Scientist: This site mixes leucines and isoleucines with charged glutamates and lysines, so a binder has to cover a greasy surface without stranding the charges beside it. The target is an archaeal methylated-DNA--protein-cysteine methyltransferase, a DNA repair protein, and the design is a 75-residue minibinder.

Target sequence: MGKLKYSTLKEITYTLLQLVPIGKVTTYKLLSEIVGKSPRLIGKVLAENKEIIVIPCHRVIKHSGDIGGYSLGIEFKKKLLEIEGLKICKIGNKLVVSKKNIVNLKEILELR

Starting binder: MLKFSLELIEKYRNGDLSASDLKKLFKETLDFIKKNNISTKIKLVILKLFIAIAKDIDKSVYKEIKKEYEKIKKQ

This is the structural model for those sequences.
Amino acid sequence: MGKLKYSTLKEITYTLLQLVPIGKVTTYKLLSEIVGKSPRLIGKVLAENKEIIVIPCHRVIKHSGDIGGYSLGIEFKKKLLEIEGLKICKIGNKLVVSKKNIVNLKEILELR
Amino acid sequence: MLKFSLELIEKYRNGDLSASDLKKLFKETLDFIKKNNISTKIKLVILKLFIAIAKDIDKSVYKEIKKEYEKIKKQ
Repeated sequence: MGKLKYSTLKEITYTLLQLVPIGKVTTYKLLSEIVGKSPRLIGKVLAENKEIIVIPCHRVIKHSGDIGGYSLGIEFKKKLLEIEGLKICKIGNKLVVSKKNIVNLKEILELR
Repeated sequence: MLKFSLELIEKYRNGDLSASDLKKLFKETLDFIKKNNISTKIKLVILKLFIAIAKDIDKSVYKEIKKEYEKIKKQ
């Protein structure tokens, strides 16, 4: 029986992101639940992405709708999401998208 | 009906995935994706999940899954 290797964790996470279409996002929380690792570790995995754009780590946001941080900076993440058709609002110190844009990866994997 | 992909990941992360479990889940998944109207992109993503995990579990099953992946990619 194999145990979860970090390299395999990265491959699973990056592969799951390819289910998130342009103009939609997923969350650290949903990825954490599927992969079975903390959202902090998911964030580390996403920060290590060397194929930016091809592996759309910019489409991962906080469950609250806060777009959160990005390896190339939050302003670049905002620009990528806006190019993909998302409307981003500033609420206080946070950049936020509507939760309507969150794809439920569990439903895609279970229901189609 | 793609619950096999979540079962695969759950069993793998818990250390409960045998080579026979992997092969059974692969066969069930392959049957499902061939019988249903699922986009090629989603088929390939599902098979990539199986490939990533199979590499760590059983080389023979890994090779079998990779053959199916390449077939579908050529379509």

Colleague: The structures and their effects on binding are all computed, and however reasonable they look, none is measured. Each trial makes substitutions in the baseline, meaning the best design so far.

Scientist: What do Leu2Ala and Gly15Val do together?

Colleague: Predicted affinity falls sharply. In the baseline, Leu2 rests on the target's Leu109 and Glu110, while Gly15, in a loop, grazes the target's Gly2. The variant has no reliable pose. Alanine offers less surface and valine restricts the backbone, so either could be responsible.

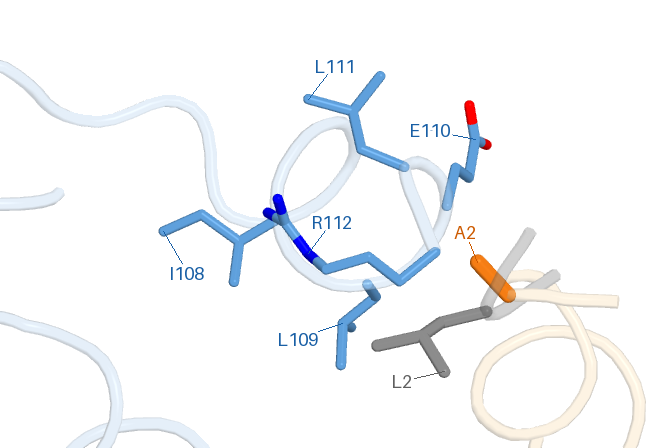
Leu2Ala near target residues Ile108 to Arg112, with the old side chain gray, the new one orange and the target's residues blue. Throughout, dashed lines are the polar contacts of just the one model drawn; the text follows the consensus of the predictions, so the two can differ.

Scientist: And Ile9Phe, in the binder's first helix?

Colleague: It is predicted to bind far worse. Ile9 lies against the target's Ile34, and with phenylalanine the complex cannot be modelled confidently. A rigid ring may not fit where the compact, branched chain does.

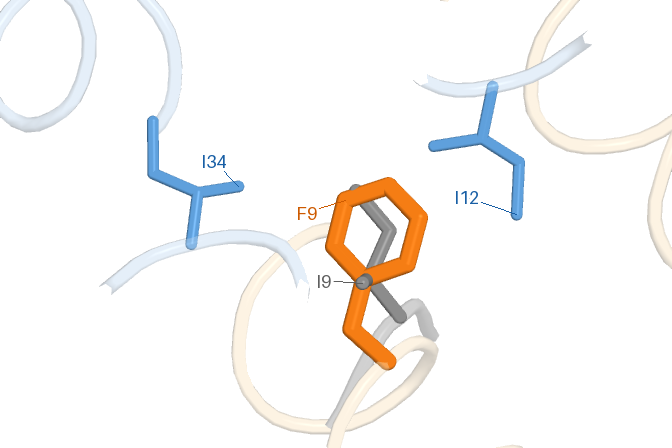
Ile9Phe with the target's Ile12 and Ile34.

Scientist: What about Ser5Val?

Colleague: Predicted affinity is essentially unchanged, so serine stays. Both side chains only brush the target's Leu109, which probably leaves the extra hydrocarbon little to bury.

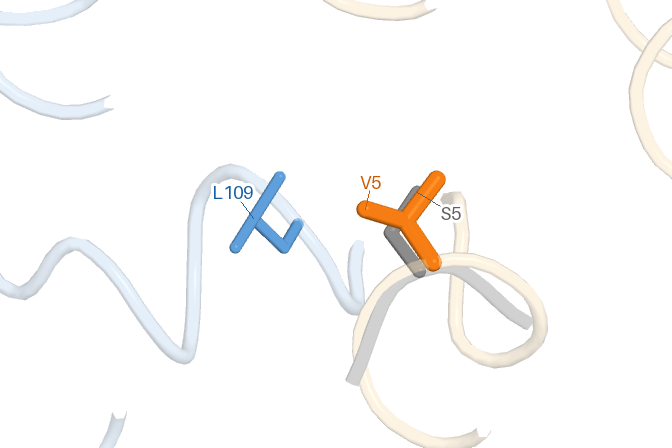
Ser5Val beside the target's Leu109.

Scientist: How does Leu17Gln with Asp56Glu fare?

Colleague: The pair is predicted to diminish binding. Leu17 has no consistent target contact, whereas Asp56 forms a salt bridge with the target's Lys5. Glutamate keeps the charge but adds length, which might upset that geometry. The new pose is uncertain, though, and the loss of leucine could also matter.

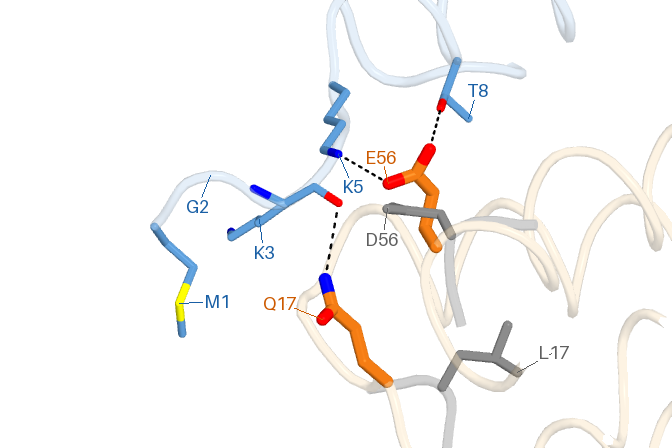
Asp56Glu and Leu17Gln, with target residues including Lys5 and Thr8.

Scientist: What happens with Ile9Tyr?

Colleague: Predicted affinity is much lower, and no dependable pose replaces the one with Ile9 on the target's Ile34. Phenylalanine and tyrosine behave alike here, which points to the ring's bulk more than the hydroxyl.

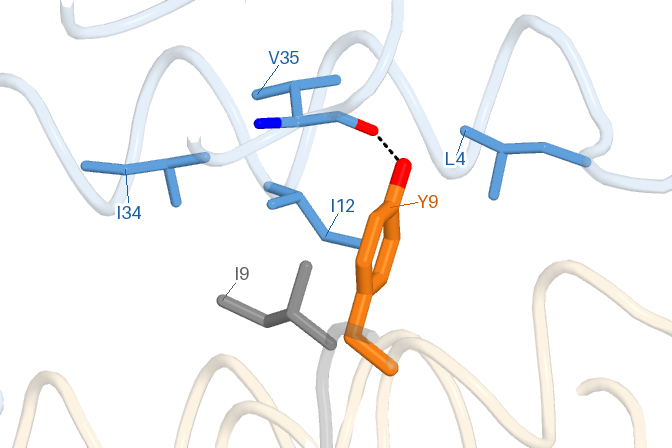
Ile9Tyr with the target's Leu4, Ile12, Ile34 and Val35.

Scientist: Take Leu6Lys with Tyr12Phe.

Colleague: That variant is predicted to bind much worse. Leu6 touches the target's Ile34, Leu109 and Glu110, and Tyr12 covers its Leu4, Thr8 and Ile12. One substitution brings a charge to a largely nonpolar patch and the other removes a hydroxyl, but their effects cannot be separated, and the pose is unresolved.

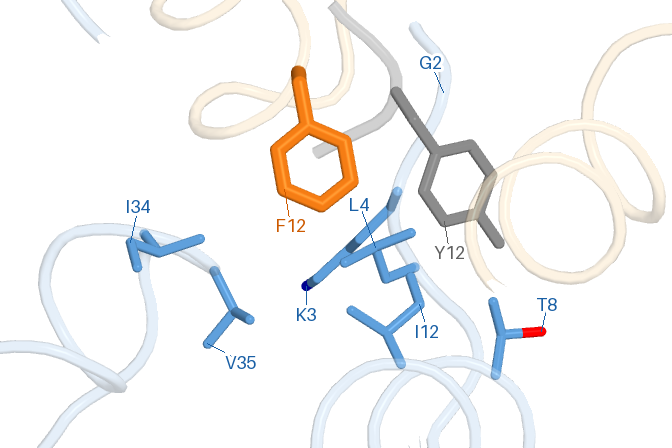
Tyr12Phe among target residues including Leu4, Thr8 and Ile12.

Scientist: What does Lys55Leu do, in the third helix?

Colleague: Predicted affinity falls. Lys55 makes a salt bridge with the target's Glu11, which leucine cannot do. Although the variant's placement is uncertain, losing that charge pair is the likely cost.

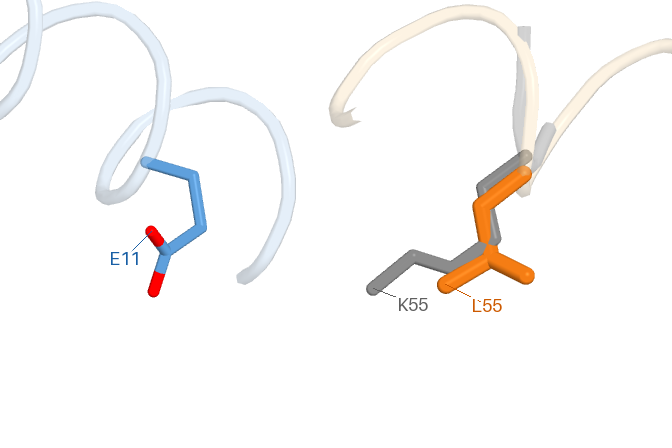
Lys55Leu beside the target's Glu11.

Scientist: And Leu6Tyr?

Colleague: It is predicted to bind worse. Tyrosine keeps the contact with the target's Ile34 but gives up Leu109 and Glu110. Leucine seems better shaped to span these two stretches of the target chain.

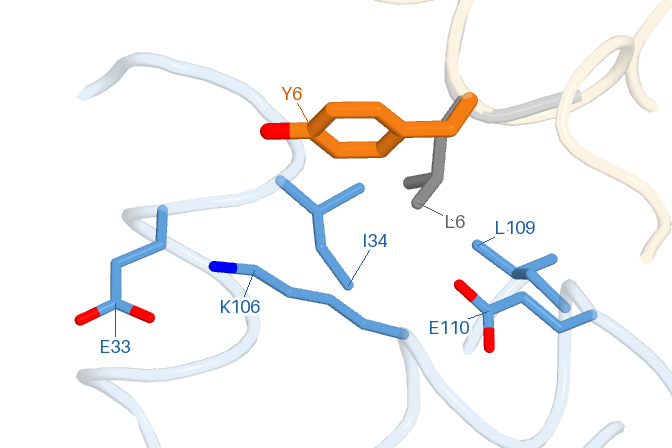
Leu6Tyr with target residues including Ile34, Leu109 and Glu110.

Scientist: How about Val45Trp plus Lys55Glu?

Colleague: Predicted affinity falls steeply, with no trustworthy pose. Val45 nestles against the target's Thr15 and Leu19, where tryptophan may be too large. Glutamate at 55 would also face the like charge of the target's Glu11, so both are suspects.

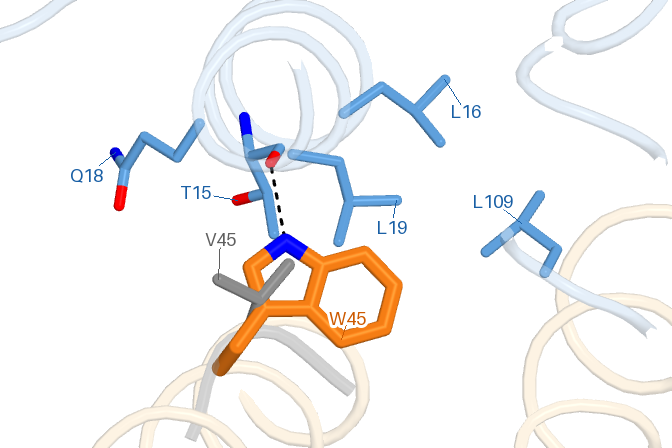
Val45Trp with target residues including Thr15, Gln18 and Leu19.

Scientist: And Leu49Gly with Lys55Glu?

Colleague: This is predicted to diminish binding greatly. Leu49 sits on the target's Ile12, Thr15 and Leu16. Glycine removes that side chain and tends to destabilize helices, but the charge reversal at 55 is present too, and there is no firm pose to help assign blame.

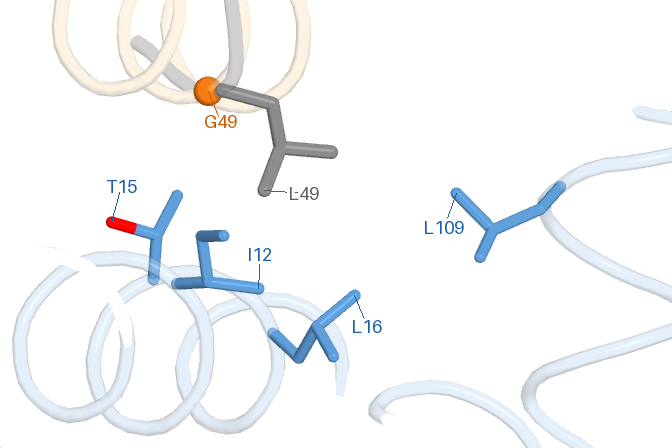
Leu49Gly, with the variant laid onto the earlier design's pose, near the target's Ile12, Thr15, Leu16 and Leu109.

Scientist: What comes of Leu2Phe and Tyr12Val?

Colleague: Predicted affinity is far lower, and the binder's position is unclear. Valine probably cannot cover the target's Leu4, Thr8 and Ile12 as the tyrosine ring does. Phenylalanine also alters the residue next to the target's Leu109 and Glu110, so neither effect is isolated.

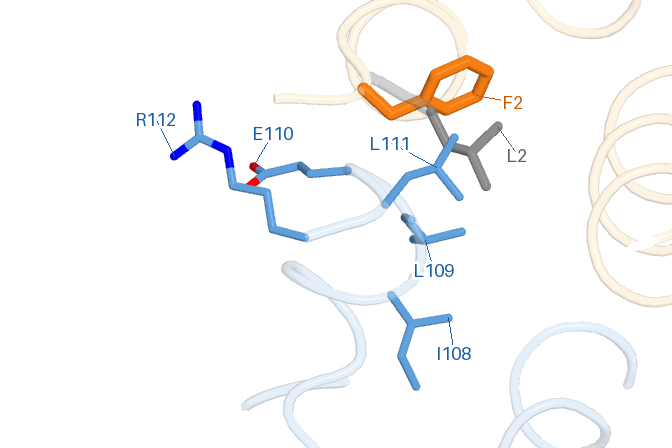
Leu2Phe near target residues Ile108 to Arg112.

Scientist: What about Ala52Thr?

Colleague: Predicted affinity holds about level, and alanine is kept. Either residue leans on the target's Glu11. The binder's Lys48 picks up a contact with the target's Thr15, without evident benefit. There seems to be room at 52 for a slightly larger side chain.

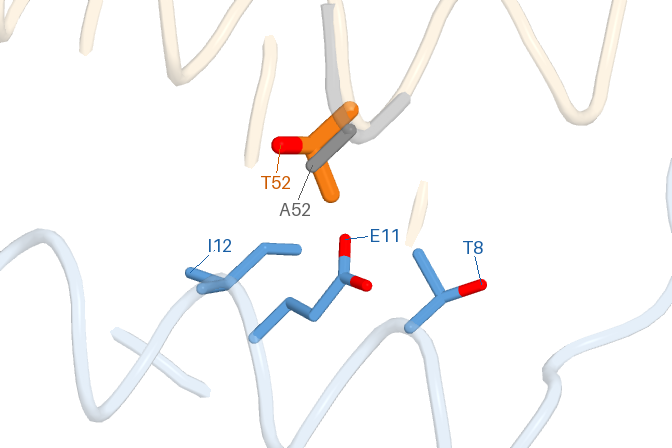
Ala52Thr with the target's Thr8, Glu11 and Ile12.

Scientist: Consider Leu2Tyr with Leu6Phe.

Colleague: The variant is predicted to bind about as well as the baseline, which stays. Tyr2 retains the target's Glu110 but not Leu109, and Phe6 trades leucine's partners for the target's Leu111. The binder's Arg13 also loses a hydrogen bond to the backbone of the target's Glu33. The new packing may roughly offset the losses.

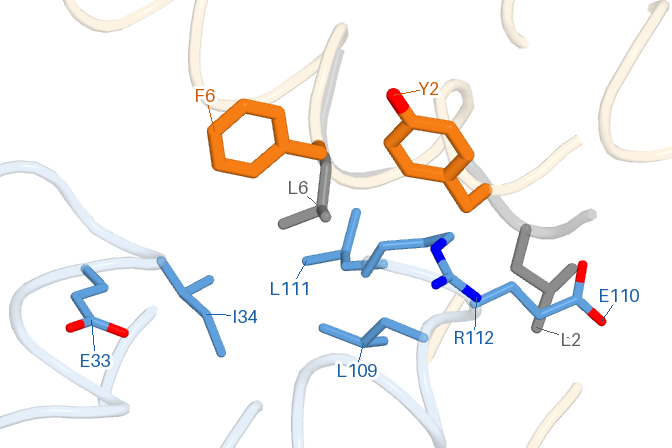
Leu2Tyr and Leu6Phe, with the old binder laid onto the new pose, near target residues including Ile34, Glu110 and Leu111.

Scientist: And Arg13Tyr with Gly15Ile?

Colleague: Predicted affinity falls a long way, and no convincing pose emerges. Arg13 hydrogen-bonds to the backbone of the target's Glu33 and Ile34 and touches its Gly36, an arrangement tyrosine is unlikely to copy. But both variants with a branched residue replacing Gly15 fare badly, so strain in that loop is another possibility.

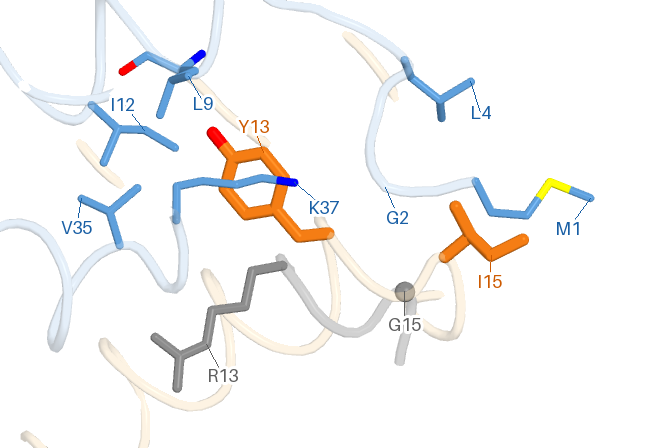
Arg13Tyr and Gly15Ile, with target residues including Gly2, Leu4, Val35 and Lys37.

Scientist: What do Arg13Gly and Phe32Tyr do?

Colleague: They are predicted to boost binding, and together become the new baseline. Gly13 gives up arginine's hydrogen bonds and merely skims the target's Leu4. Phe32, in the second helix, has no lasting target contact, but Tyr32 lies against the target's Leu111 and hydrogen-bonds to its backbone, presumably through the added hydroxyl. The binder's Ile9 also reaches the target's Ile12. Neither substitution can take sole credit, but arginine's bonds appear dispensable in this combination.

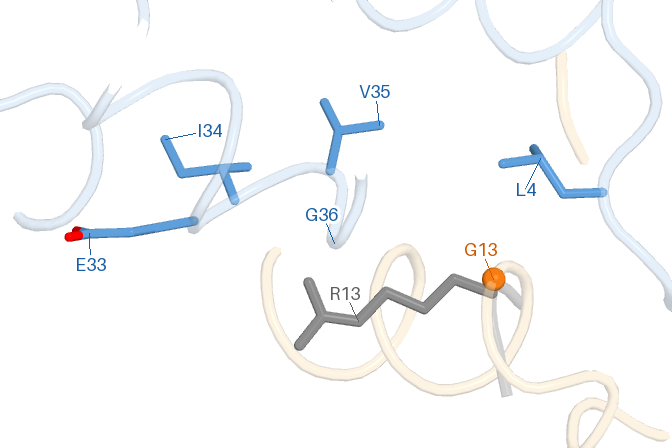
Arg13Gly with the target's Leu4 and Glu33 to Gly36.

Scientist: From that baseline, what about Tyr12Arg and Leu49Ile?

Colleague: The result is predicted to bind far worse, and cannot be placed with confidence. Both original residues touch the target's Ile12. Arginine would bring a charge to that nonpolar surface, and isoleucine branches closer to the backbone than leucine, so either might spoil the fit.

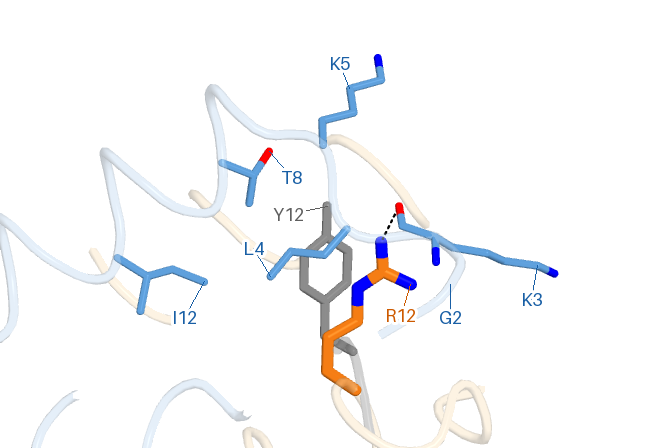
Tyr12Arg among target residues including Leu4, Lys5, Thr8 and Ile12.

Scientist: How does Lys3Ser fare?

Colleague: Predicted affinity rises, and the serine is carried forward. Like lysine, it touches the target's Glu110, but it adds a hydrogen bond to the backbone of the target's Leu109. A short polar side chain may suit this close approach, apparently outweighing the contacts that the binder's Ser5 and Leu6 lose with Leu109 and Glu110, respectively.

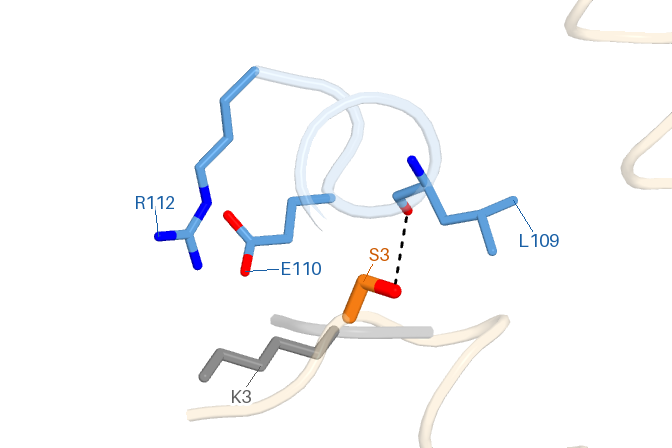
Lys3Ser with the target's Leu109, Glu110 and Arg112.

Scientist: And Lys48Ile?

Colleague: Predicted affinity is much lower. Lysine and isoleucine both rest on the target's Thr15, so the contacts do not explain the drop.

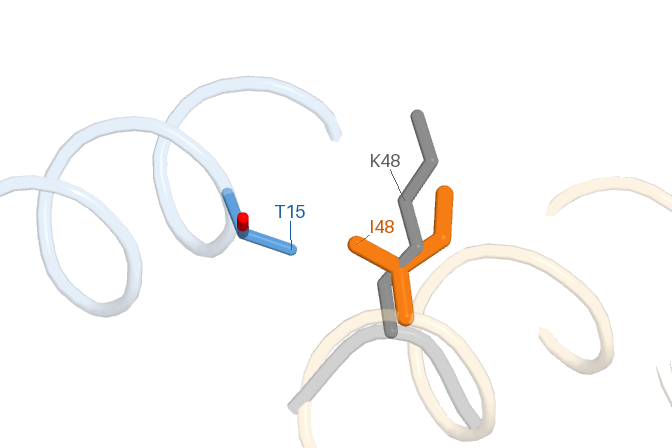
Lys48Ile beside the target's Thr15.

Scientist: What about Leu2Asn with Lys55Arg?

Colleague: This pair is predicted to bind better and joins the baseline. Leu2 by now has no stable target contact. Asn2 hydrogen-bonds to the backbone of the target's Glu110 through both its side chain and its own backbone, and touches Leu111. Arg55 preserves the salt bridge with the target's Glu11.

Elsewhere, the binder's Leu6 regains Glu110, Asp56 touches and hydrogen-bonds to the target's Thr8, and Tyr32 loses its hydrogen bond. The new polar contacts plausibly help, though the gain belongs to the pair.

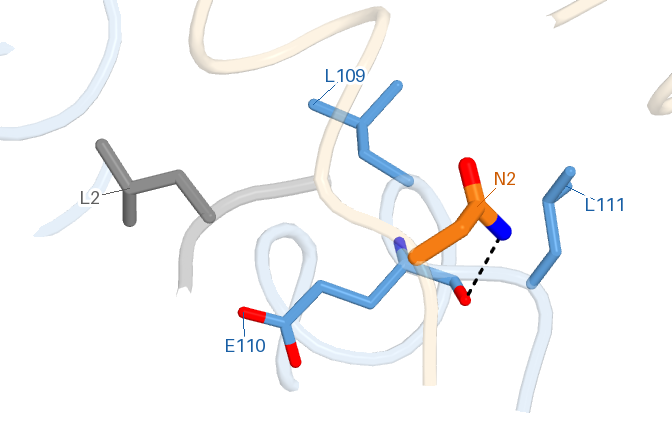
Leu2Asn, with the old binder laid onto the new pose, near the target's Leu109, Glu110 and Leu111.

Scientist: Which design comes out best overall?

Colleague: The one carrying Leu2Asn, Lys3Ser, Arg13Gly, Phe32Tyr and Lys55Arg. Its predicted affinity is far higher than the starting design's, and its interface is modelled with confidence.

Final binder: MNSFSLELIEKYGNGDLSASDLKKLFKETLDYIKKNNISTKIKLVILKLFIAIARDIDKSVYKEIKKEYEKIKKQ

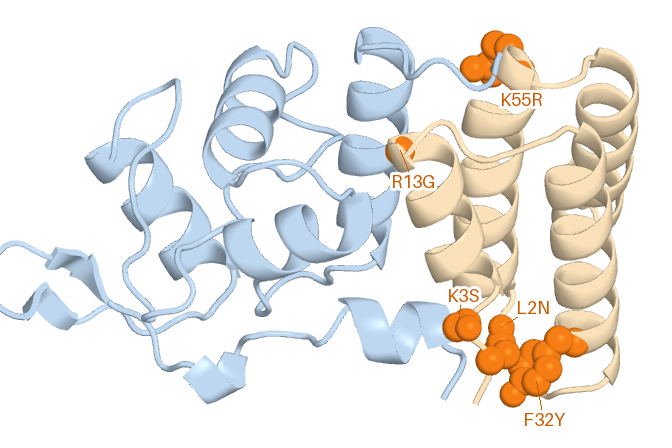
The whole final complex, with the target pale blue, the binder pale orange and side chains that differ from the start as orange spheres.

Scientist: So what does this target want from a binder?

Colleague: The predictions favor a closely fitted nonpolar center. The binder's Leu6 and Ile9 meet the target's Ile34, while Val45, Leu49 and Ile53 cover the helix bearing its Ile12, Thr15, Leu16 and Leu19. Tyr12 spreads a ring over the target's Leu4, Thr8 and Ile12, and Tyr32, Ile38 and Ile46 gather around its Leu111.

Around that center, they favor matched charges: a positive residue at binder position 55 for the target's Glu11, and aspartate at 56 for its Lys5. Small polar residues at binder positions 2 and 3 suit the target's backbone near Leu109 and Glu110, although the final model shows a persistent hydrogen bond there only from Asn2.

They argue against aromatic rings at binder position 9, tyrosine at 6, leucine at 55 and isoleucine at 48. Replacing Gly15, Tyr12, Val45 or Leu49, or reversing the charge at 55, also looks risky, though that evidence comes only from paired substitutions.